# A minibinder against a bacterial RidA family protein

Our target is a bacterial protein of the RidA family, and its site is a short helix together with neighbouring loops. The binding described here is predicted by computation, and neither the structures nor the outcomes come from experiment.

Target sequence: MSQKETSTGNHQKKLINPAGTEVIYDSMQFSQAVQVGGMIWISGQVGMNEKFEMAEGIEAQTRQAFINLKRVLDEAGGSLEDIVELVTYHLSMSDMRKFAKVKSEFFPDNYPAWTAIGINELVLPGLLVEIRATAVITKLM

We start from this 67-residue minibinder: RRRRISEEDFREMRRNVMKILRKIRRRHDDDGDDDDDDDREVLRVAEWILQRLLDRARKDLEEERRQ

Folding the sequences together gives this model.
């Protein structure tokens, strides 16, 4: 059987929306991630689960955001190890020590690029952090 | 095929959304009516987002029940 369905399909967008996130796709008109070839652009993940439960405090929100990020990558057939760049948005930079402690649990080695930025607001009151990522899945190339 | 929303899932979503909305409304009451229009609009945007999410979840539940 052919390894390729079409020679041009590698340049088409593949929309990644894990189970439970379809309501966001339909109501706010964006995908959790978009994949083109081996590249994946992942929308910012926040400290809220798929049932809209907001975690309390920066450590719990950070952990939830990375869990969400992992779910998106799992849906795409990748893993956190495929992340090449993180951009993180923080309501208070005083949270950085706690944020970094939790981050180290998800990235024990082979660290991605990282930019951390302080911001004034996130989309919902109570949110403390948002994590945007870009990944490369070489096994799909 | 994606997983369908159960009635229990919807009740949990609604409860969590209402928690957030209650906090937003409490902040409106504490700030009064003469506060910065931009701050008030940000809270209204958050309410709008949360209501859209909940309305869509309700529609998905109703569509599943028809099938």
């Amino acid at each position: 059987m052919s390894q390729k369905e079409t020679s041009t399909g590698n340049h088409q967008k593949k929309l990644i929306n894990p189970a439970g996130t379809e309501v966001i796709y339909d109501s706010m008109q964006f995908s959790q991630a978009v994949q083109v070839g081996g590249m994946i652009w992942i929308s910012g993940q926040v400290g809220m689960n798929e049932k809209f439960e907001m975690a309390e405090g920066i450590e719990a929100q950070t952990r939830q955001a990375f869990i969400n990020l992992k779910r998106v990558l799992d849906e795409a057939g990748g893993s956190l190890e495929d992340i090449v760049e993180l951009v993180t948005y923080h309501l208070s930079m005083s949270d950085m020590r706690k944020f970094a402690k939790v981050k180290s649990e998800f990235f024990p080695d082979n660290y991605p690029a990282w930019t951390a930025i302080g911001i004034n607001e996130l989309v919902l009151p109570g949110l403390l952090v948002e994590i945007r990522a870009t990944a490369v899945i070489t096994k799909l190339m | 095929r994606r997983r369908r929303i159960s009635e229990e899932d919807f009740r949990e979503m609604r409860r969590n959304v209402m928690k957030i909305l209650r906090k937003i409304r409490r902040r409106h009451d504490d700030d009064g009516d003469d506060d910065d229009d931009d701050d008030r609009e940000v809270l209204r945007v958050a309410e709008w987002i949360l209501q859209r999410l909940l309305d869509r979840a309700r529609k998905d539940l109703e569509e599943e029940r028809r099938q």

The binder's first helix lies mainly along the target's loop from Lys51 to Met54. Its second covers the target's helix from Val23 to Met28 and the loop from Glu121 to Pro125. Each mutant is built on, and compared with, the best design so far, which we call the template.

## The Phe52 loop and the Ser27 helix

The interaction made by the p.Met13Glu/p.Asn16Met mutant is predicted to lose a great deal of strength against the template. In the template, Met13 rests on the target's Lys51 and Phe52, and Asn16 hydrogen-bonds to the backbone of that lysine. The mutant has no reliable pose, but a charge beside an aromatic ring and a missing hydrogen bond are both plausible costs.

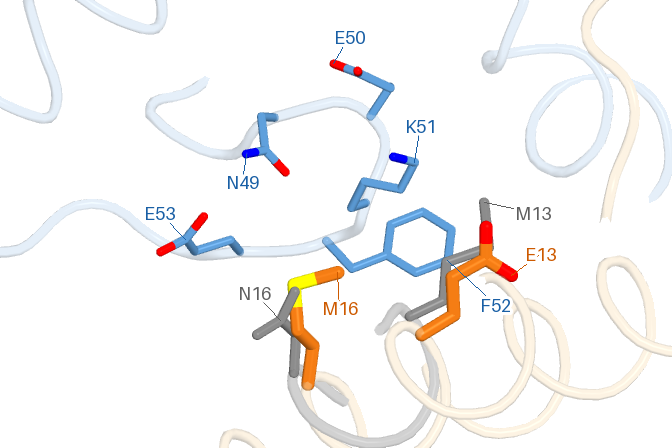
Here p.Met13Glu/p.Asn16Met is laid onto the template's pose near target Lys51, Phe52 and Glu53, with old side chains gray, new ones orange and target residues blue. Each close-up shows one of several predicted models, with close polar atoms joined by dashes; the text follows the consensus of the predictions, so the two can differ.

In the p.Ile49Glu/p.Arg52Phe mutant, predicted recognition of the target is poorer. Ile49 packs against target Met28, which glutamate hardly reaches. Phenylalanine still touches target Ser27 but cannot make the arginine's hydrogen bond to its backbone. Either loss could contribute.

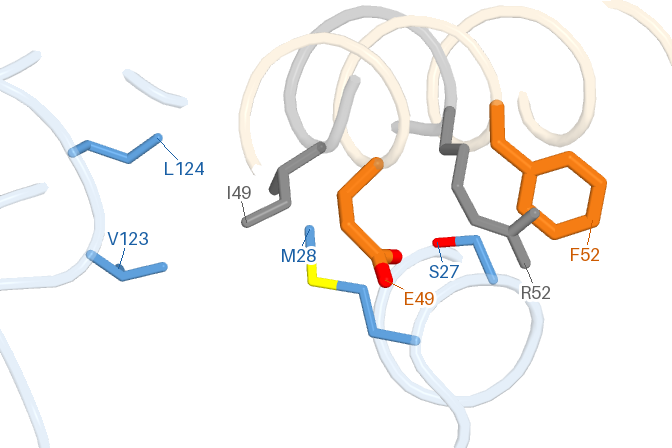
We see p.Ile49Glu/p.Arg52Phe with target Ser27, Met28 and Leu124.

Once p.Ile20Val/p.Arg52Lys/p.Arg56Met is made, the modelled interaction is undermined. Valine still meets target Met54, and both other side chains stay on the target's helix. However, the hydrogen bond to target Ser27 and the salt bridge to target Asp26 disappear, and we cannot say which change matters.

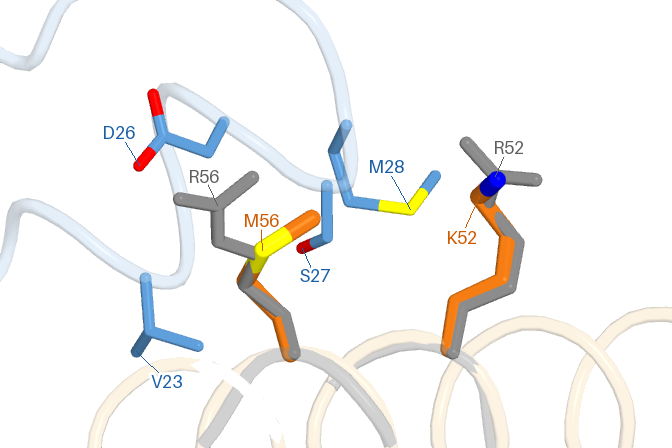
This view shows p.Arg52Lys/p.Arg56Met beside target Val23, Asp26, Ser27 and Met28.

The p.Met13Leu/p.Ile24Met/p.Arg52Glu mutant is expected to bind far more weakly than the template. Leucine keeps target Phe52 but lets go of target Lys51, which also loses its salt bridge with binder Asp9. The new methionine, like the isoleucine, touches target Pro125, while glutamate trades target Ser27 for Met28. A loosened hold on the lysine is one possible cause.

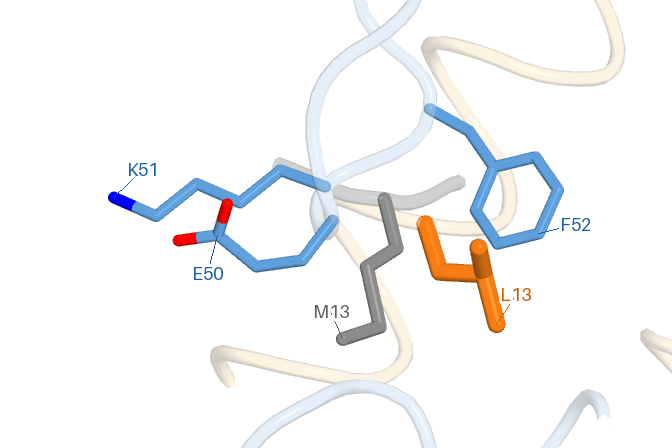
Here is p.Met13Leu next to target Glu50, Lys51 and Phe52.

In the p.Asn16Tyr/p.Val42His/p.Arg52Phe mutant, computed recognition is much poorer, and no trustworthy pose emerges. Aromatic rings replace the side chains that hydrogen-bond to the target's backbone at Lys51 and Ser27, and the valine lying against target Glu121. Crowding or lost hydrogen bonds might be responsible.

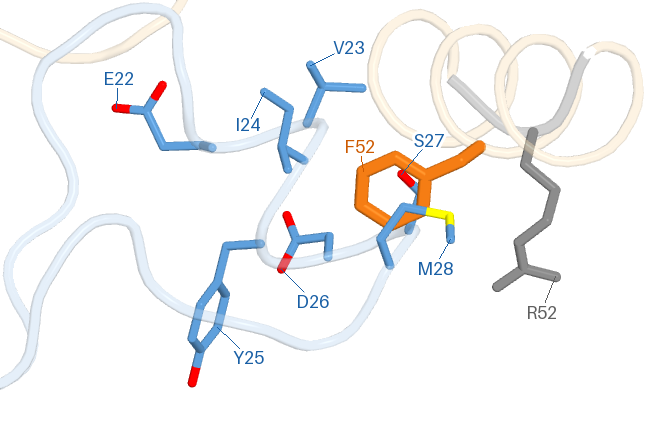
The p.Arg52Phe mutation is laid onto the template's pose, along the target's Glu22 to Met28 stretch.

## The Ala19 edge and the loops

Once p.Arg3Tyr/p.Val42Tyr is made, the predicted interaction is strengthened, and this mutant becomes the template. Arg3 only grazes target Ala19, whereas Tyr3 lies on target Ala19 and Gly20 and makes a backbone hydrogen bond with target Glu22. Tyr42 keeps the valine's contact with target Glu121, adds Pro125, and hydrogen-bonds to the target's backbone at Leu122 and Leu124. Binder Arg2 also pairs with target Asp26. A flat ring with a polar tip seems well suited to exposed loops, though we cannot divide the credit between the tyrosines.

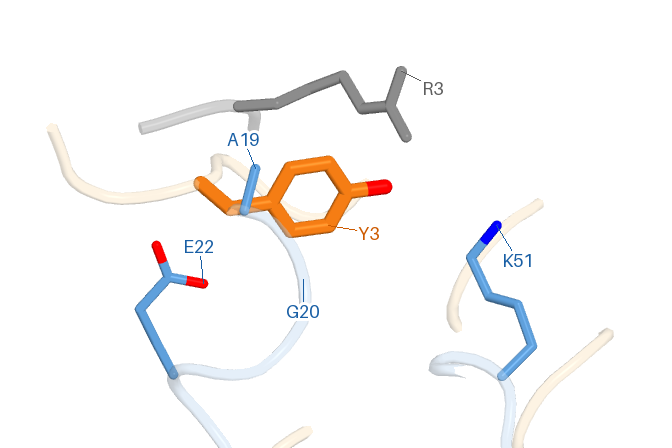
We see p.Arg3Tyr with target Ala19, Gly20 and Glu22.

The interaction made by the p.Ile20Asn/p.Arg52Lys/p.Arg56Glu mutant keeps roughly the template's predicted strength, so the template stays. Asn20 exchanges packing on target Met54 for a hydrogen bond to the backbone of target Phe52. Lysine retains the bond to target Ser27. Glutamate puts a like charge by target Asp26 in place of a salt bridge, while a similar repulsion from binder Asp60 disappears. These effects may offset each other.

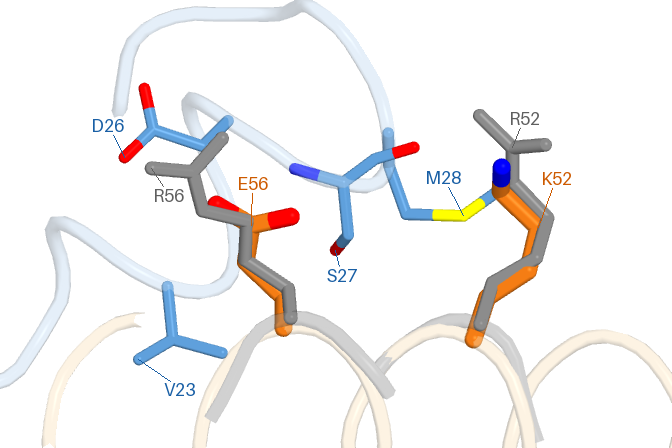
This is p.Arg52Lys/p.Arg56Glu against target Val23, Asp26, Ser27 and Met28.

In the p.Tyr3Leu/p.Asn16Lys mutant, predicted recognition is far poorer. Leucine barely reaches the edge that Tyr3 covers. Lysine gains a salt bridge to target Glu53, but gives up the asparagine's backbone hydrogen bond and its contact with target Phe52. Binder Asp9 and Glu12 also come away from target Lys51. Apparently the new charge pair cannot make up for all this.

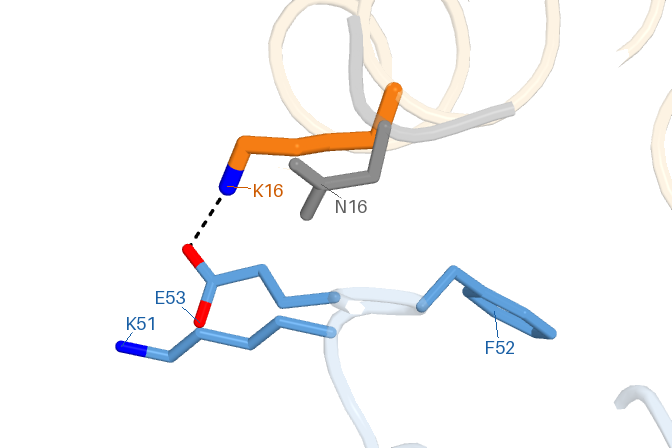
Here p.Asn16Lys faces target Lys51, Phe52 and Glu53.

Once p.Ile20Asn/p.Ile24Met/p.Ala46Gly is made, the modelled interaction is strengthened, and we carry all three mutations forward. Asn20 again leaves target Met54 to bond with the backbone of target Phe52. Methionine maintains the packing on target Pro125, while glycine largely gives up the alanine's contact there. Binder Lys23 gains a salt bridge to target Glu56, although Leu43 and Ile49 of the binder lose contacts. Perhaps the smaller residue lets the helices settle differently, but no mutation is tested alone.

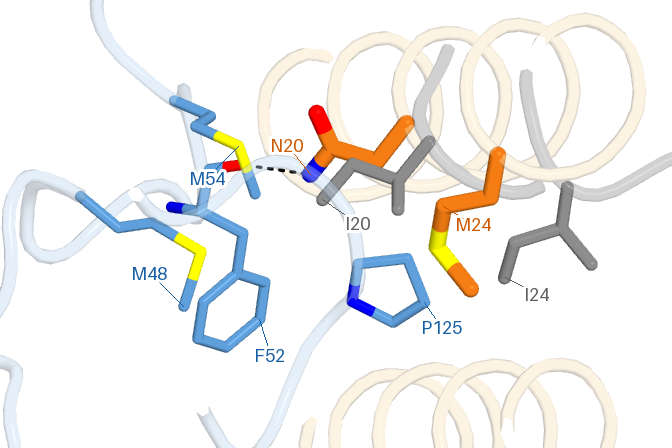
We see p.Ile20Asn/p.Ile24Met among target Phe52, Met54 and Pro125.

## The Ser27 helix and the periphery

The p.Arg52Lys/p.Arg56Gln mutant is predicted to keep about the strength of the new template, and is not adopted. Lysine touches target Ser27 and Met28 without the arginine's hydrogen bond. Glutamine covers target Val23, Asp26 and Ser27 just as Arg56 does. That arginine has no salt bridge in this template, so its charge may contribute little.

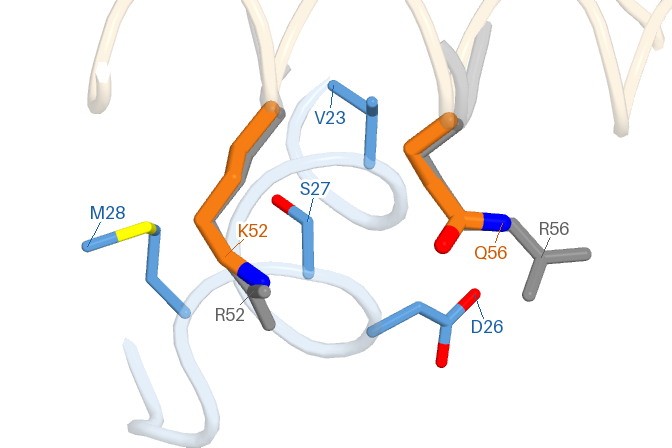
This view shows p.Arg52Lys/p.Arg56Gln with target Val23, Asp26, Ser27 and Met28.

In the p.Arg27Asp/p.Asp34Ala/p.Arg56Gln mutant, computed recognition is about equal to the template's. Binder Arg27 only brushes target Pro125 and Gly126, and aspartate makes no lasting contact. Position 34 stays clear of the target, and glutamine again preserves the packing at 56. Binder Lys23 loses its salt bridge, which suggests that this pair is dispensable.

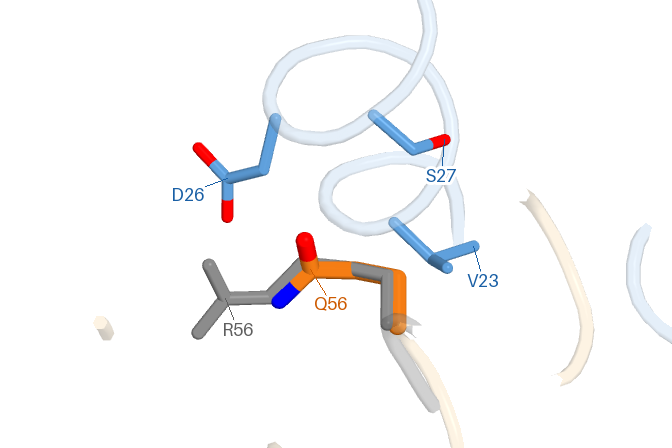
Here p.Arg56Gln sits by target Val23, Asp26 and Ser27.

Once p.Gly32Pro/p.Arg52Lys is made, the predicted interaction is essentially preserved. Position 32 is in a binder loop, with no steady target contact as either residue. Lysine keeps target Met28 and drops the bond to target Ser27, at no evident cost.

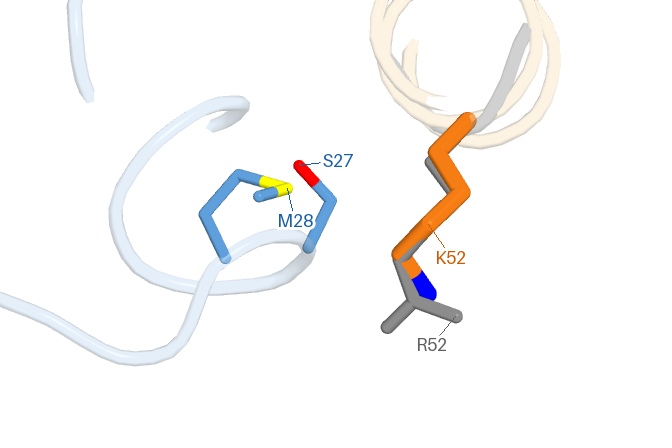
We see p.Arg52Lys beside target Ser27 and Met28.

The interaction made by the p.Tyr3Asp/p.Gly46Phe mutant is predicted to lose much of its strength, and its pose is uncertain. Aspartate removes the ring from target Ala19 and Gly20. Phenylalanine adds bulk where glycine sits near target Leu124 and Pro125, so a clash is plausible, though we cannot see one directly.

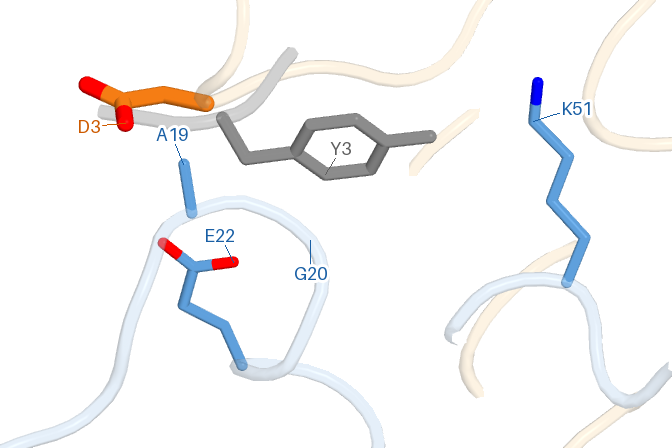
This is p.Tyr3Asp near target Ala19, Gly20 and Glu22.

In the p.Asp30Ala/p.Arg52Lys mutant, modelled recognition matches the template's closely. Neither residue at binder position 30 engages the target, and lysine here reproduces both the bond to target Ser27 and the packing on Met28.

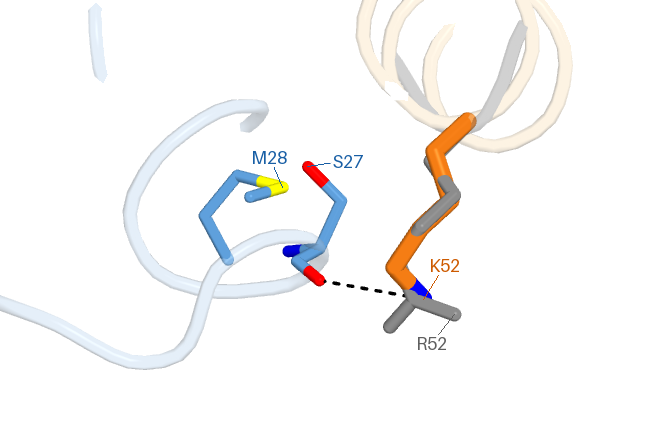
The p.Arg52Lys side chains are drawn with target Ser27 and Met28.

Once p.Phe10Tyr/p.Arg52Glu is made, the interaction is expected to stay much as it is. Binder position 10 remains out of contact. Glutamate loses the bond to target Ser27 but still leans on Met28, which binder Ile49 now touches again. Position 52 seems to tolerate even a reversed charge, which points toward the other mutations in the earlier p.Met13Leu/p.Ile24Met/p.Arg52Glu mutant.

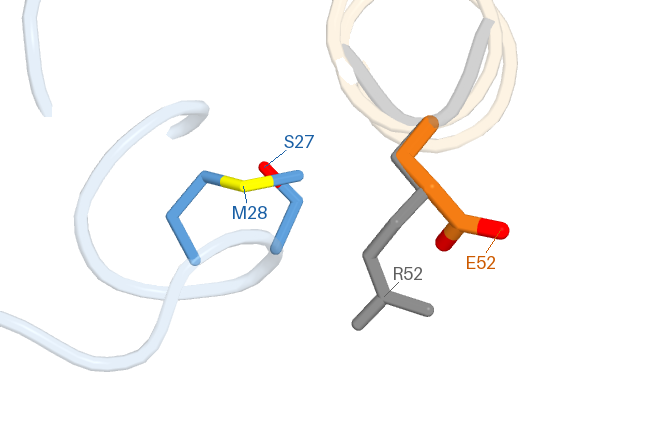
Here p.Arg52Glu lies next to target Ser27 and Met28.

The p.Arg26Glu/p.Arg52Lys/p.Arg56Glu mutant keeps approximately the template's predicted strength. Binder position 26 has no stable target contact, and lysine copies the contacts of Arg52. Glutamate at 56 retains the packing and brings a like charge to target Asp26, perhaps balanced once more by relief at binder Asp60. The template remains unchanged.

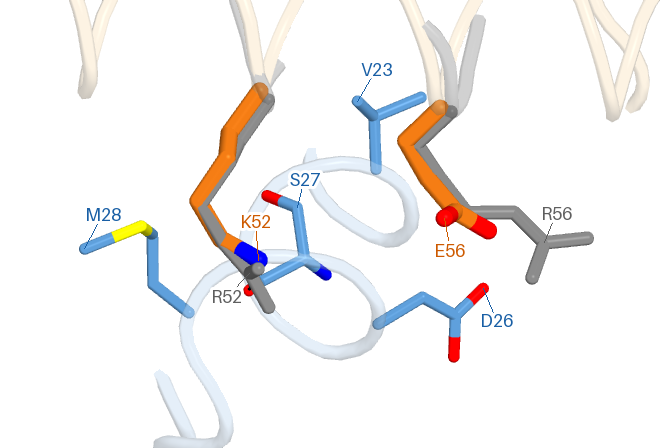
We see p.Arg52Lys/p.Arg56Glu along target Val23, Asp26, Ser27 and Met28.

## Around Leu124 and Phe52

In the p.Tyr3Asp/p.Met13Phe/p.Ile49Val mutant, predicted recognition is much poorer. Aspartate touches target Ala19 but not Gly20. Valine keeps target Leu124 and adds Met28. Phenylalanine at 13 holds target Phe52 but releases Lys51, while binder Asp9 and Val17 also lose that loop. Although binder Glu12 gains a salt bridge to the lysine, flexible methionine may simply fit here better than a rigid ring.

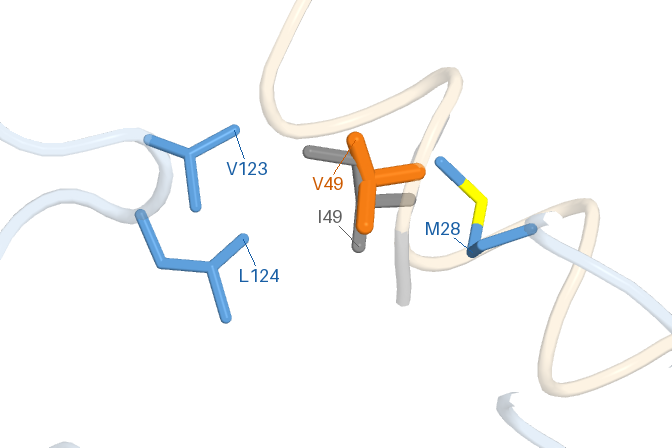
This view shows p.Ile49Val with target Met28, Val123 and Leu124.

Once p.Tyr42Arg/p.Arg56Glu is made, the computed interaction is undermined. Arginine forms a salt bridge with target Glu121, but abandons the tyrosine's packing on target Pro125 and its bond to the backbone of target Leu122. Glutamate at 56 behaves as in the mutants that tolerate it, so losing the tyrosine is the likelier cause.

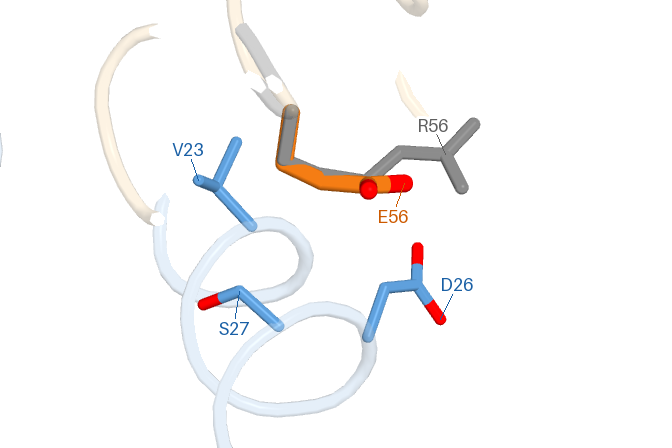
Here is p.Arg56Glu beside target Val23, Asp26 and Ser27.

The interaction made by the p.Asn20Leu/p.Tyr42Phe/p.Leu53Met mutant is predicted to lose strength sharply. Leucine at 20 returns to target Met54, and methionine keeps the contacts of Leu53 with target Ile24 and Phe52. Phenylalanine packs like Tyr42 but lacks its hydroxyl. The hydrogen bonds to the target's backbone at Phe52 and Leu122 both vanish, which probably matters, though we cannot separate the mutations.

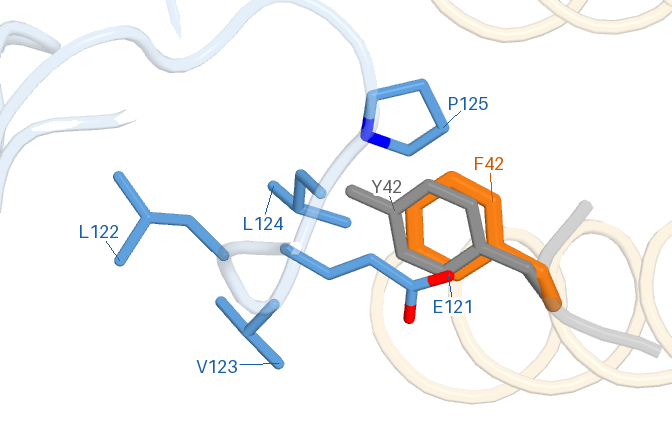
We see p.Tyr42Phe against the target loop from Glu121 to Pro125.

## What the site asks of a binder

The best design overall carries p.Arg3Tyr/p.Ile20Asn/p.Ile24Met/p.Val42Tyr/p.Ala46Gly. It has a confidently modelled interface and is predicted to bind better than the start.

Its sequence is: RRYRISEEDFREMRRNVMKNLRKMRRRHDDDGDDDDDDDREYLRVGEWILQRLLDRARKDLEEERRQ

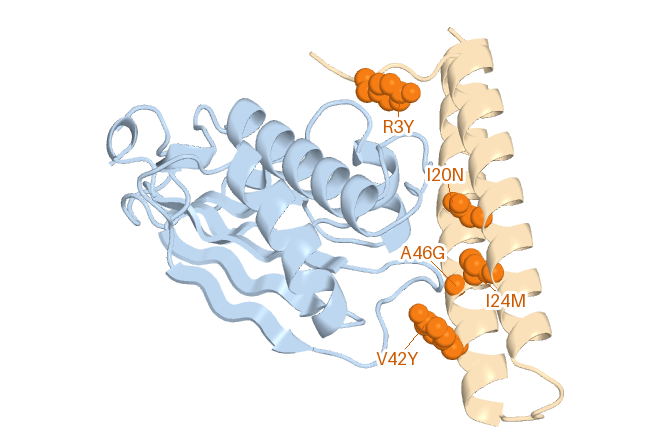
The whole final complex has the target in pale blue, the binder in pale orange, and side chains that differ from the start as orange spheres.

The predictions favor side chains that pack on the target's loops and hydrogen-bond to their exposed backbone. Binder Asn16, Asn20 and Tyr42 supply those bonds at target Lys51, Phe52 and Leu122, while Tyr3 covers target Ala19 and Gly20. Around them, the favored design keeps hydrophobic residues: Met13, Val17 and Leu53 on target Phe52, Met24 on target Pro125, and Ile49 and Leu50 on target Leu124. Binder Asp9 pairs with target Lys51, and position 46 stays small.

Binder positions 52 and 56 accept several long polar side chains, and the peripheral mutations make little predicted difference. With the caution that mutations always come in groups, the predictions argue against replacing Met13, Asn16 or either tyrosine, against bulk at 46 or a charge at 49, and against trading a loop's packing and backbone hydrogen bond for a salt bridge.